# Mutating a minibinder against FliW

The target was the flagellar assembly factor FliW from Desulfitibacter.

Target sequence: MILKTLRFGEIDIKEDDILQFPQGLFAFEEHKKYILVPVNDNPFFRWLQCVDEPKISFLLIDPFVIRENYYVELDDSLKEELGISKQEDVVVYTIVTLPEGDFQKSSTNLLAPLVINLSGKKAKQVLLDETRGQVKEPLFPSQDNRKVSGG

Starting binder sequence: RRRRDDDDDKWEWNKEDQMTPFDREFFLKFFSMGPEEKRKELRKLLQKAYDQLFNLISEQEELAKRNEEAVEELLAKKKGKGGDDKKKKKK

All structures, and every gain, loss or preservation of binding, were computed rather than measured.

## 1. Positions 27, 63 and 66

The binder mutations p.Phe27Glu, p.Leu63Phe and p.Arg66Gln were disfavored by the calculation, so the starting design remained the running best. Phe27 had rested against target Phe44, Asp62, Phe64 and Val65, whereas glutamate kept only Phe44. A carboxylate probably suited this oily, partly acidic patch poorly. Positions 63 and 66 both retained target Phe28, and Phe63 added target Lys55.

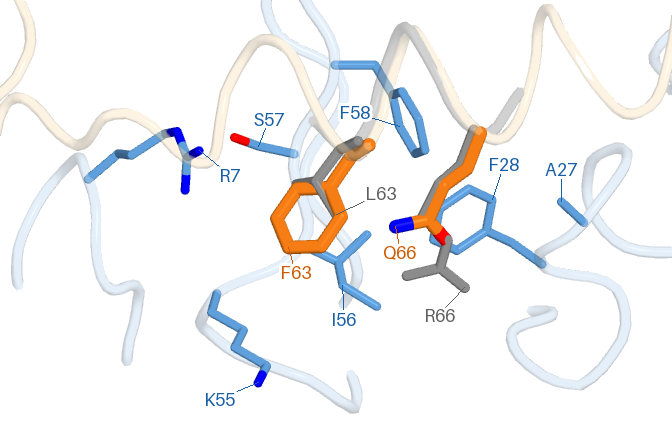
Mutations p.Leu63Phe and p.Arg66Gln (old side chains gray, new orange) beside target Phe28, Lys55, Ile56 and Phe58 (blue). The close-ups each come from a single predicted structure, whose polar contacts are dashed; a bond that most other predictions lack is treated as absent in the text.

## 2. Positions 31 and 56

With p.Phe31Tyr and p.Leu56Gln, predicted affinity rose, and both were carried forward. Tyr31 kept target Glu68 but lost Phe64, while Gln56, in a loop, kept target Leu6 but lost Arg7. More polar side chains may have suited these charged surroundings, but the contacts did not explain the gain.

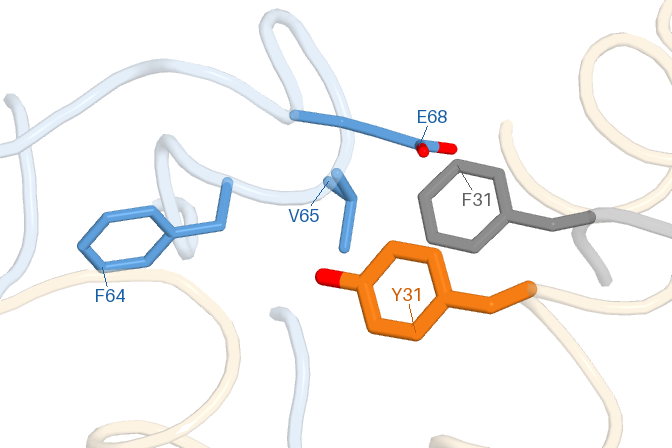
Mutation p.Phe31Tyr near target Phe64, Val65 and Glu68.

## 3. Positions 14 and 42

The pair p.Asn14Thr and p.Leu42Ile was favored and became the running best. In helix 3, Ile42 exchanged target Phe45 for Val65 while retaining Phe140, perhaps a better fit for its branched shape. Thr14, like the asparagine before it, only grazed FliW.

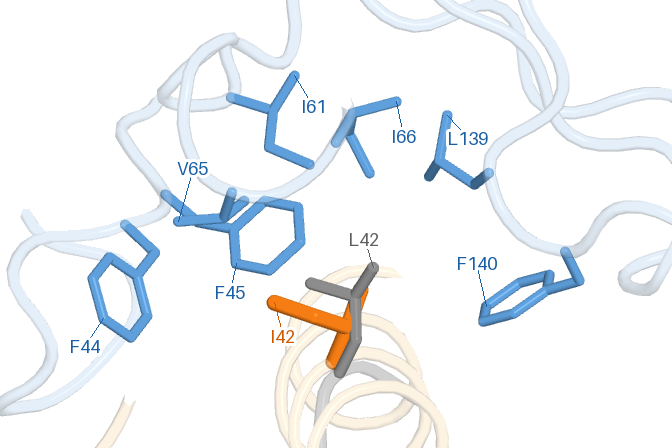
Mutation p.Leu42Ile among target Phe45, Val65 and Phe140.

## 4. Positions 30 and 61

Introducing p.Phe30Lys and p.Glu61Tyr made predicted affinity fall sharply, and neither was kept. Lys30 lost target Val65 and placed a charge beside target Phe44. Tyr61 gave up the glutamate's hydrogen bond to the backbone of target Glu100. Either change could have been costly.

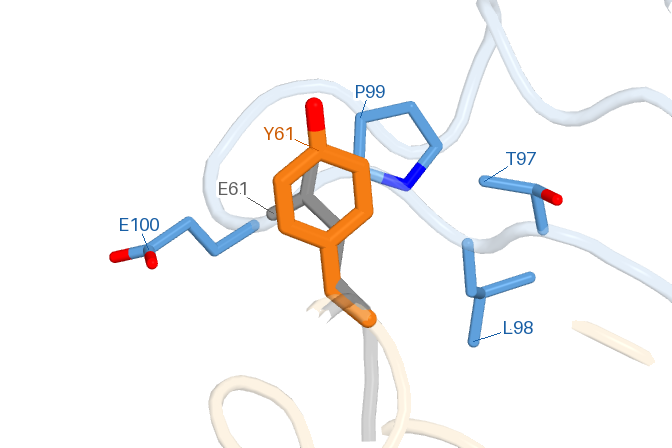
Mutation p.Glu61Tyr beside target Thr97, Leu98, Pro99 and Glu100.

## 5. Positions 26 and 53

Combining p.Phe26Met with p.Leu53Asn left predicted affinity about level, and the running best stood. Met26 lost target Phe44 but stayed against Asn42 and Pro43, while Asn53 lost target Trp47 and kept Arg7. Neither lost aromatic contact appeared essential.

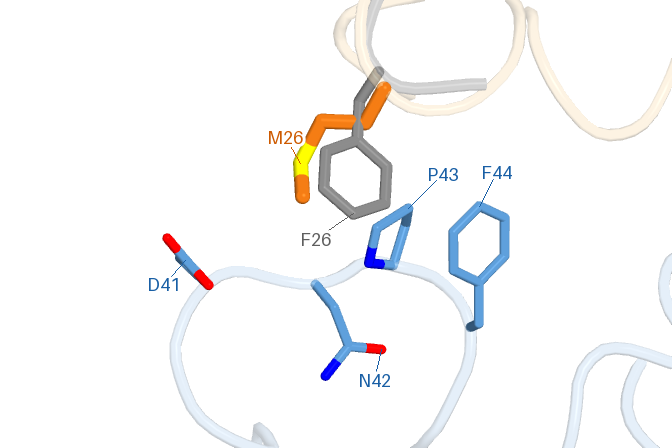
Mutation p.Phe26Met near target Asn42, Pro43 and Phe44.

## 6. Positions 66 and 74

The helix 4 mutations p.Arg66Asn and p.Leu74Tyr made little difference to the calculation and were not adopted. Asn66 still met target Phe28, and Tyr74 still met target Phe26 and Leu127, suggesting that quite different side chains could cover these surfaces.

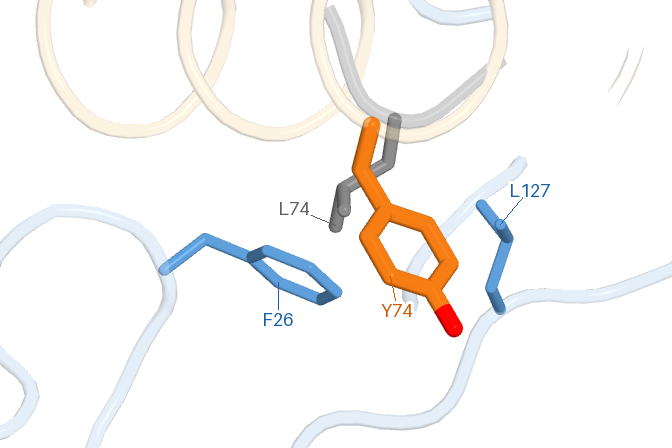
Mutation p.Leu74Tyr beside target Phe26 and Leu127.

## 7. Positions 12, 48 and 59

Together, p.Glu12Leu, p.Lys48Glu and p.Glu59Leu raised predicted affinity and entered the running best. Glu12 had sat close to the like charge of target Glu73. Leucine lay against target Tyr71 and Glu73, plausibly relieving repulsion. Glu48 turned a simple contact with target Asn40 into a hydrogen bond, and Leu59 brushed target Leu6 and Lys55. Their contributions could not be separated.

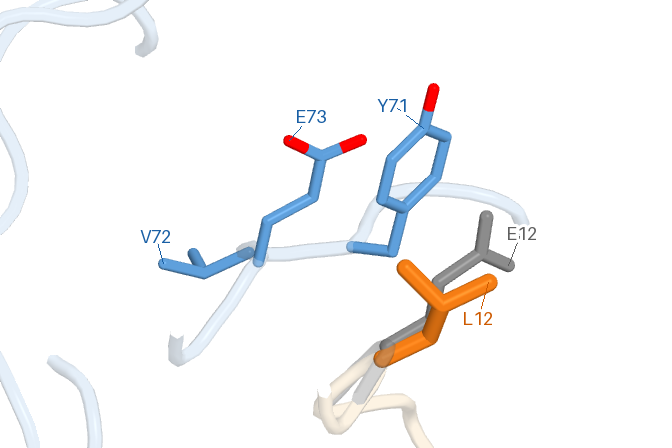
Mutation p.Glu12Leu alongside target Tyr71, Val72 and Glu73.

## 8. Positions 31 and 67

The variant carrying p.Tyr31His and p.Asn67Met was disfavored and set aside. His31 lacked the hydrogen bond that tyrosine by then made to the backbone of target Phe64. Met67 reached more hydrophobic neighbors but surrendered hydrogen bonds to target Gln125 and the Phe26 backbone. The added packing apparently did not repay the polar losses.

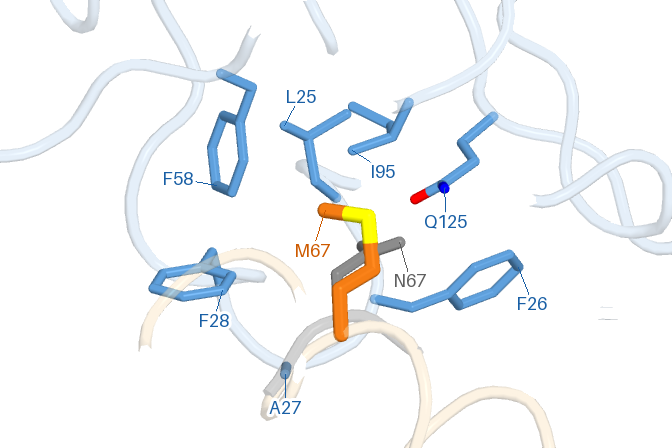
Mutation p.Asn67Met among target Phe26, Phe28, Ile95 and Gln125.

## 9. Positions 30 and 43

After p.Phe30Asn and p.Arg43Leu, predicted affinity fell steeply, leaving the running best unchanged. Asn30 no longer held target Phe44 or Val65. Leu43 kept target Phe140 but lost Phe103 and a hydrogen bond to Gln104. As in variant 4, a large drop accompanied a polar replacement of binder Phe30, implicating its ring without isolating it.

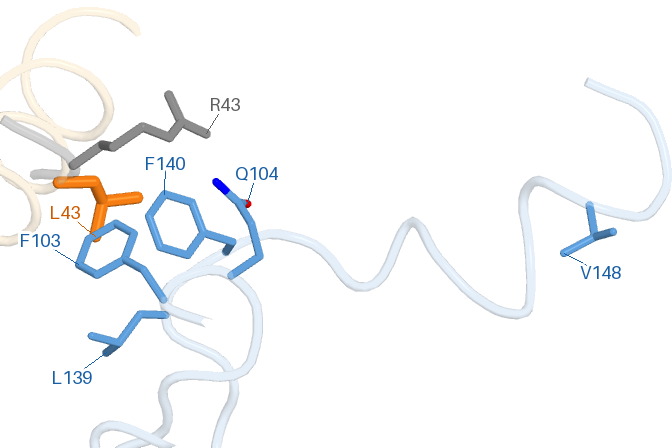
Mutation p.Arg43Leu near target Phe103, Gln104 and Phe140.

## 10. Positions 36 and 46

The helix 3 pair p.Glu36Asn and p.Leu46Arg was strongly disfavored and discarded. Position 36 made no lasting contact in either form. Leu46 had nestled among target Phe45, Leu98, Phe103, Leu139 and Phe140. Arginine kept most of these neighbors, so the likely penalty was burying a charge in a hydrophobic pocket.

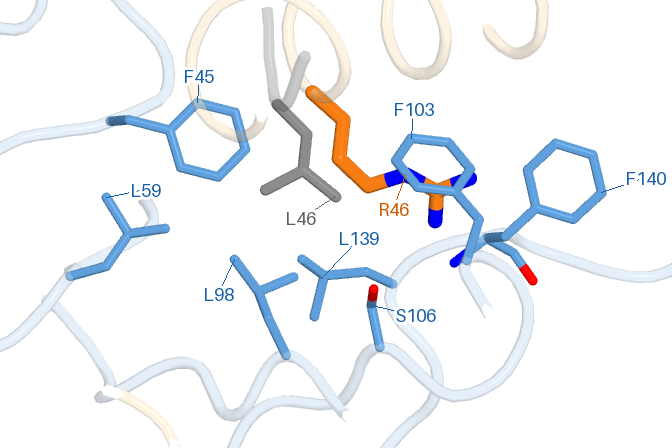
Mutation p.Leu46Arg among target Phe45, Leu98, Phe103, Leu139 and Phe140.

## 11. Positions 56 and 71

With p.Gln56Asp and p.Val71Thr, predicted affinity hardly moved, and the variant was not retained. Asp56 added target Arg7. Thr71 hydrogen-bonded to target Asn109 and reached Leu111 and Val135, but left Phe26, while binder Leu75 lost target Leu127. Gains and losses may have cancelled.

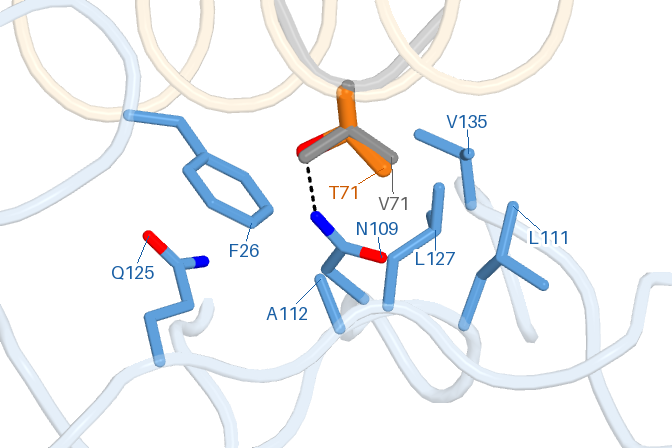
Mutation p.Val71Thr near target Phe26, Asn109, Leu111 and Val135.

## 12. Positions 45 and 71

Pairing p.Leu45Tyr with p.Val71Thr was favored by the calculation, giving a new running best. Tyr45 preserved the leucine's contacts with target Asn42, Phe44 and Phe45, adding Pro43 and a backbone hydrogen bond to Asn42. Thr71 again bonded to target Asn109, this time keeping Phe26. The comparison with variant 11 pointed toward fuller coverage of the target loop by tyrosine, though that mutation was not tested alone.

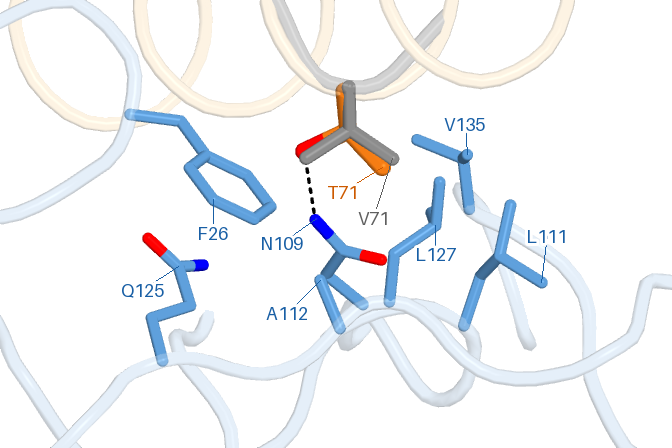
Mutation p.Val71Thr among target Phe26, Asn109, Ala112 and Val135.

## 13. Positions 39 and 43

Mutations p.Arg39Gln and p.Arg43Lys were roughly neutral in the calculation and were not carried forward. Gln39 settled against target Phe140, which arginine had only skimmed. Lys43 kept target Phe140 but lost Phe103. Tolerance of that loss added to the suspicion that binder Phe30 mattered more in variant 9.

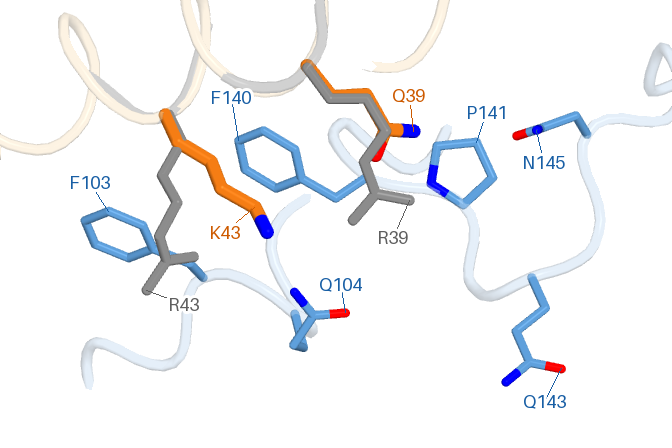
Mutations p.Arg43Lys and p.Arg39Gln beside target Phe103, Phe140 and Gln143.

## 14. Positions 42 and 46

Under p.Ile42Leu and p.Leu46Met, predicted affinity held about steady, as did the running best. Leu42 traded target Ile66 for Phe45 and Leu139, and Met46 added target Leu98 to its aromatic neighbors. Set beside variant 10, this suggested that the pocket needed hydrophobicity more than an exact shape.

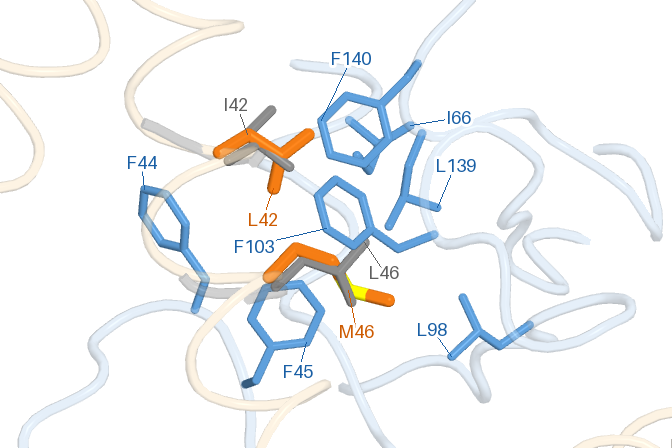
Mutations p.Leu46Met and p.Ile42Leu among target Phe45, Leu98, Phe103 and Phe140.

## 15. Positions 22 and 39

The combination of p.Phe22Leu and p.Arg39Gln was neither favored nor disfavored, and was left out. Loop position 22 had no persistent target partner before or after. Gln39 again met target Phe140 without evident benefit.

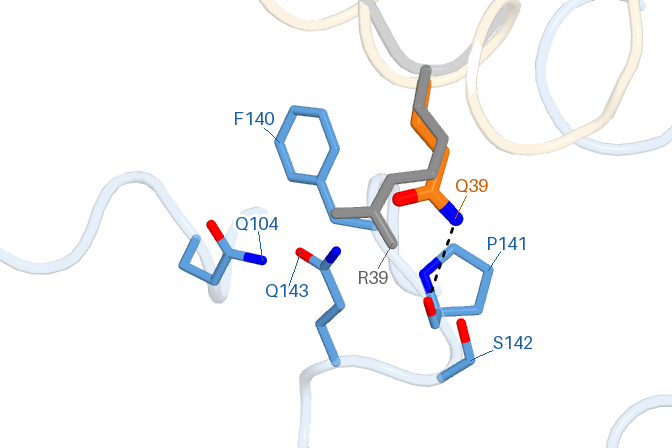
Mutation p.Arg39Gln near target Phe140, Pro141 and Gln143.

## 16. Positions 13 and 74

Shrinking side chains through p.Trp13Ile and p.Leu74Ala produced no clear change in predicted affinity, so neither was adopted. Ile13 preserved the backbone hydrogen bond with target Val72 and contacts with target Phe64, Leu74, Val90 and Val92, which may explain why the large ring was dispensable. Binder Ala74 scarcely reached target Phe26, which leucine had covered.

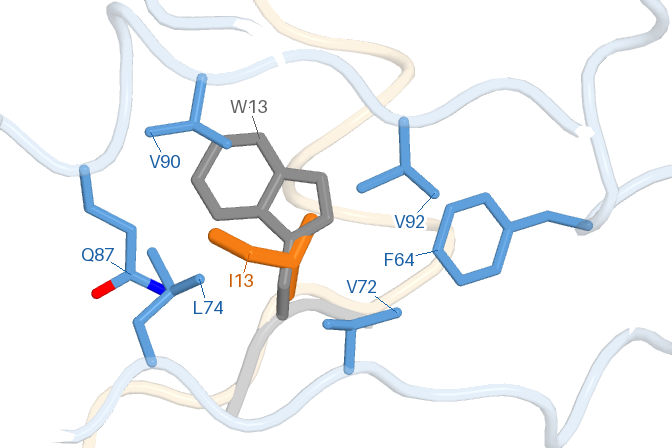
Mutation p.Trp13Ile among target Phe64, Val72, Leu74, Val90 and Val92.

## 17. Positions 22 and 31

When p.Phe22Gly and p.Tyr31Gln were introduced, predicted affinity fell, and both were dropped. Their own contacts did not explain this: position 22 still lacked a stable partner, and Gln31 kept target Phe64 and Glu68 while adding a hydrogen bond to the Phe64 backbone. Glycine may have loosened the loop, or the ring at position 31 may have mattered.

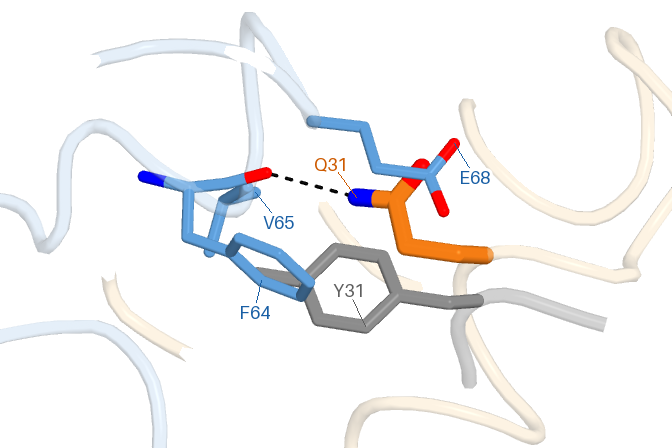
Mutation p.Tyr31Gln beside target Phe64, Val65 and Glu68.

## 18. Positions 18 and 71

The variant with p.Gln18Met and p.Thr71His was heavily disfavored and not kept. In helix 1, Met18 gained target Tyr93 but forfeited the glutamine's hydrogen bond to the backbone of target Val92. His71 still bonded to target Asn109 and added Leu127. An unsatisfied backbone group, crowding by histidine, or both could have been responsible.

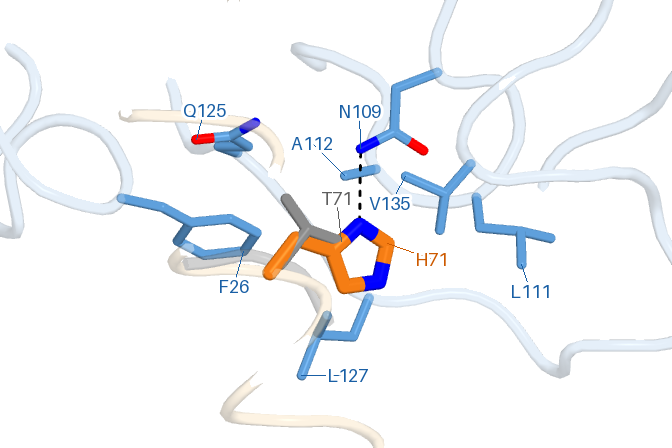
Mutation p.Thr71His among target Phe26, Asn109, Leu111 and Leu127.

## What the predictions favored against FliW

Variant 12 was the overall best, with predicted affinity far above that of the start. It carried p.Glu12Leu, p.Asn14Thr, p.Phe31Tyr, p.Leu42Ile, p.Leu45Tyr, p.Lys48Glu, p.Leu56Gln, p.Glu59Leu and p.Val71Thr.

Final binder sequence: RRRRDDDDDKWLWTKEDQMTPFDREFFLKFYSMGPEEKRKEIRKYLQEAYDQLFNQISLQEELAKRNEEATEELLAKKKGKGGDDKKKKKK

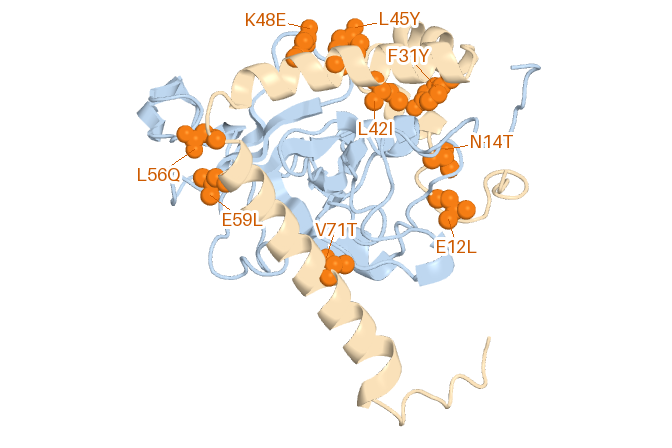
The final complex, with FliW pale blue, the binder pale orange and side chains differing from the start as orange spheres.

Because mutations came in groups, preferences at single positions remained inferences. The predictions favored a hydrophobic center: binder Phe27 and Phe30 against target Phe44, Tyr45 along the target's Asn42 to Phe45 stretch, and nonpolar residues at binder positions 42 and 46 facing target Phe140 and its neighbors. Tyrosine was preferred at position 31, beside target Phe64 and Glu68.

Around that center, the calculation favored hydrogen bonds from binder Gln18 to the target Val92 backbone and from binder Asn67 to target Phe26 and Gln125. It also preferred a compact valine or threonine at position 71 and an uncharged residue at position 12, opposite target Glu73. Binder positions 13, 26, 39, 53, 66 and 74 appeared more forgiving. The predictions argued against charged or polar residues in the hydrophobic center, extra bulk at position 71, and trading the hydrogen bonds at positions 18 and 67 for more nonpolar contact.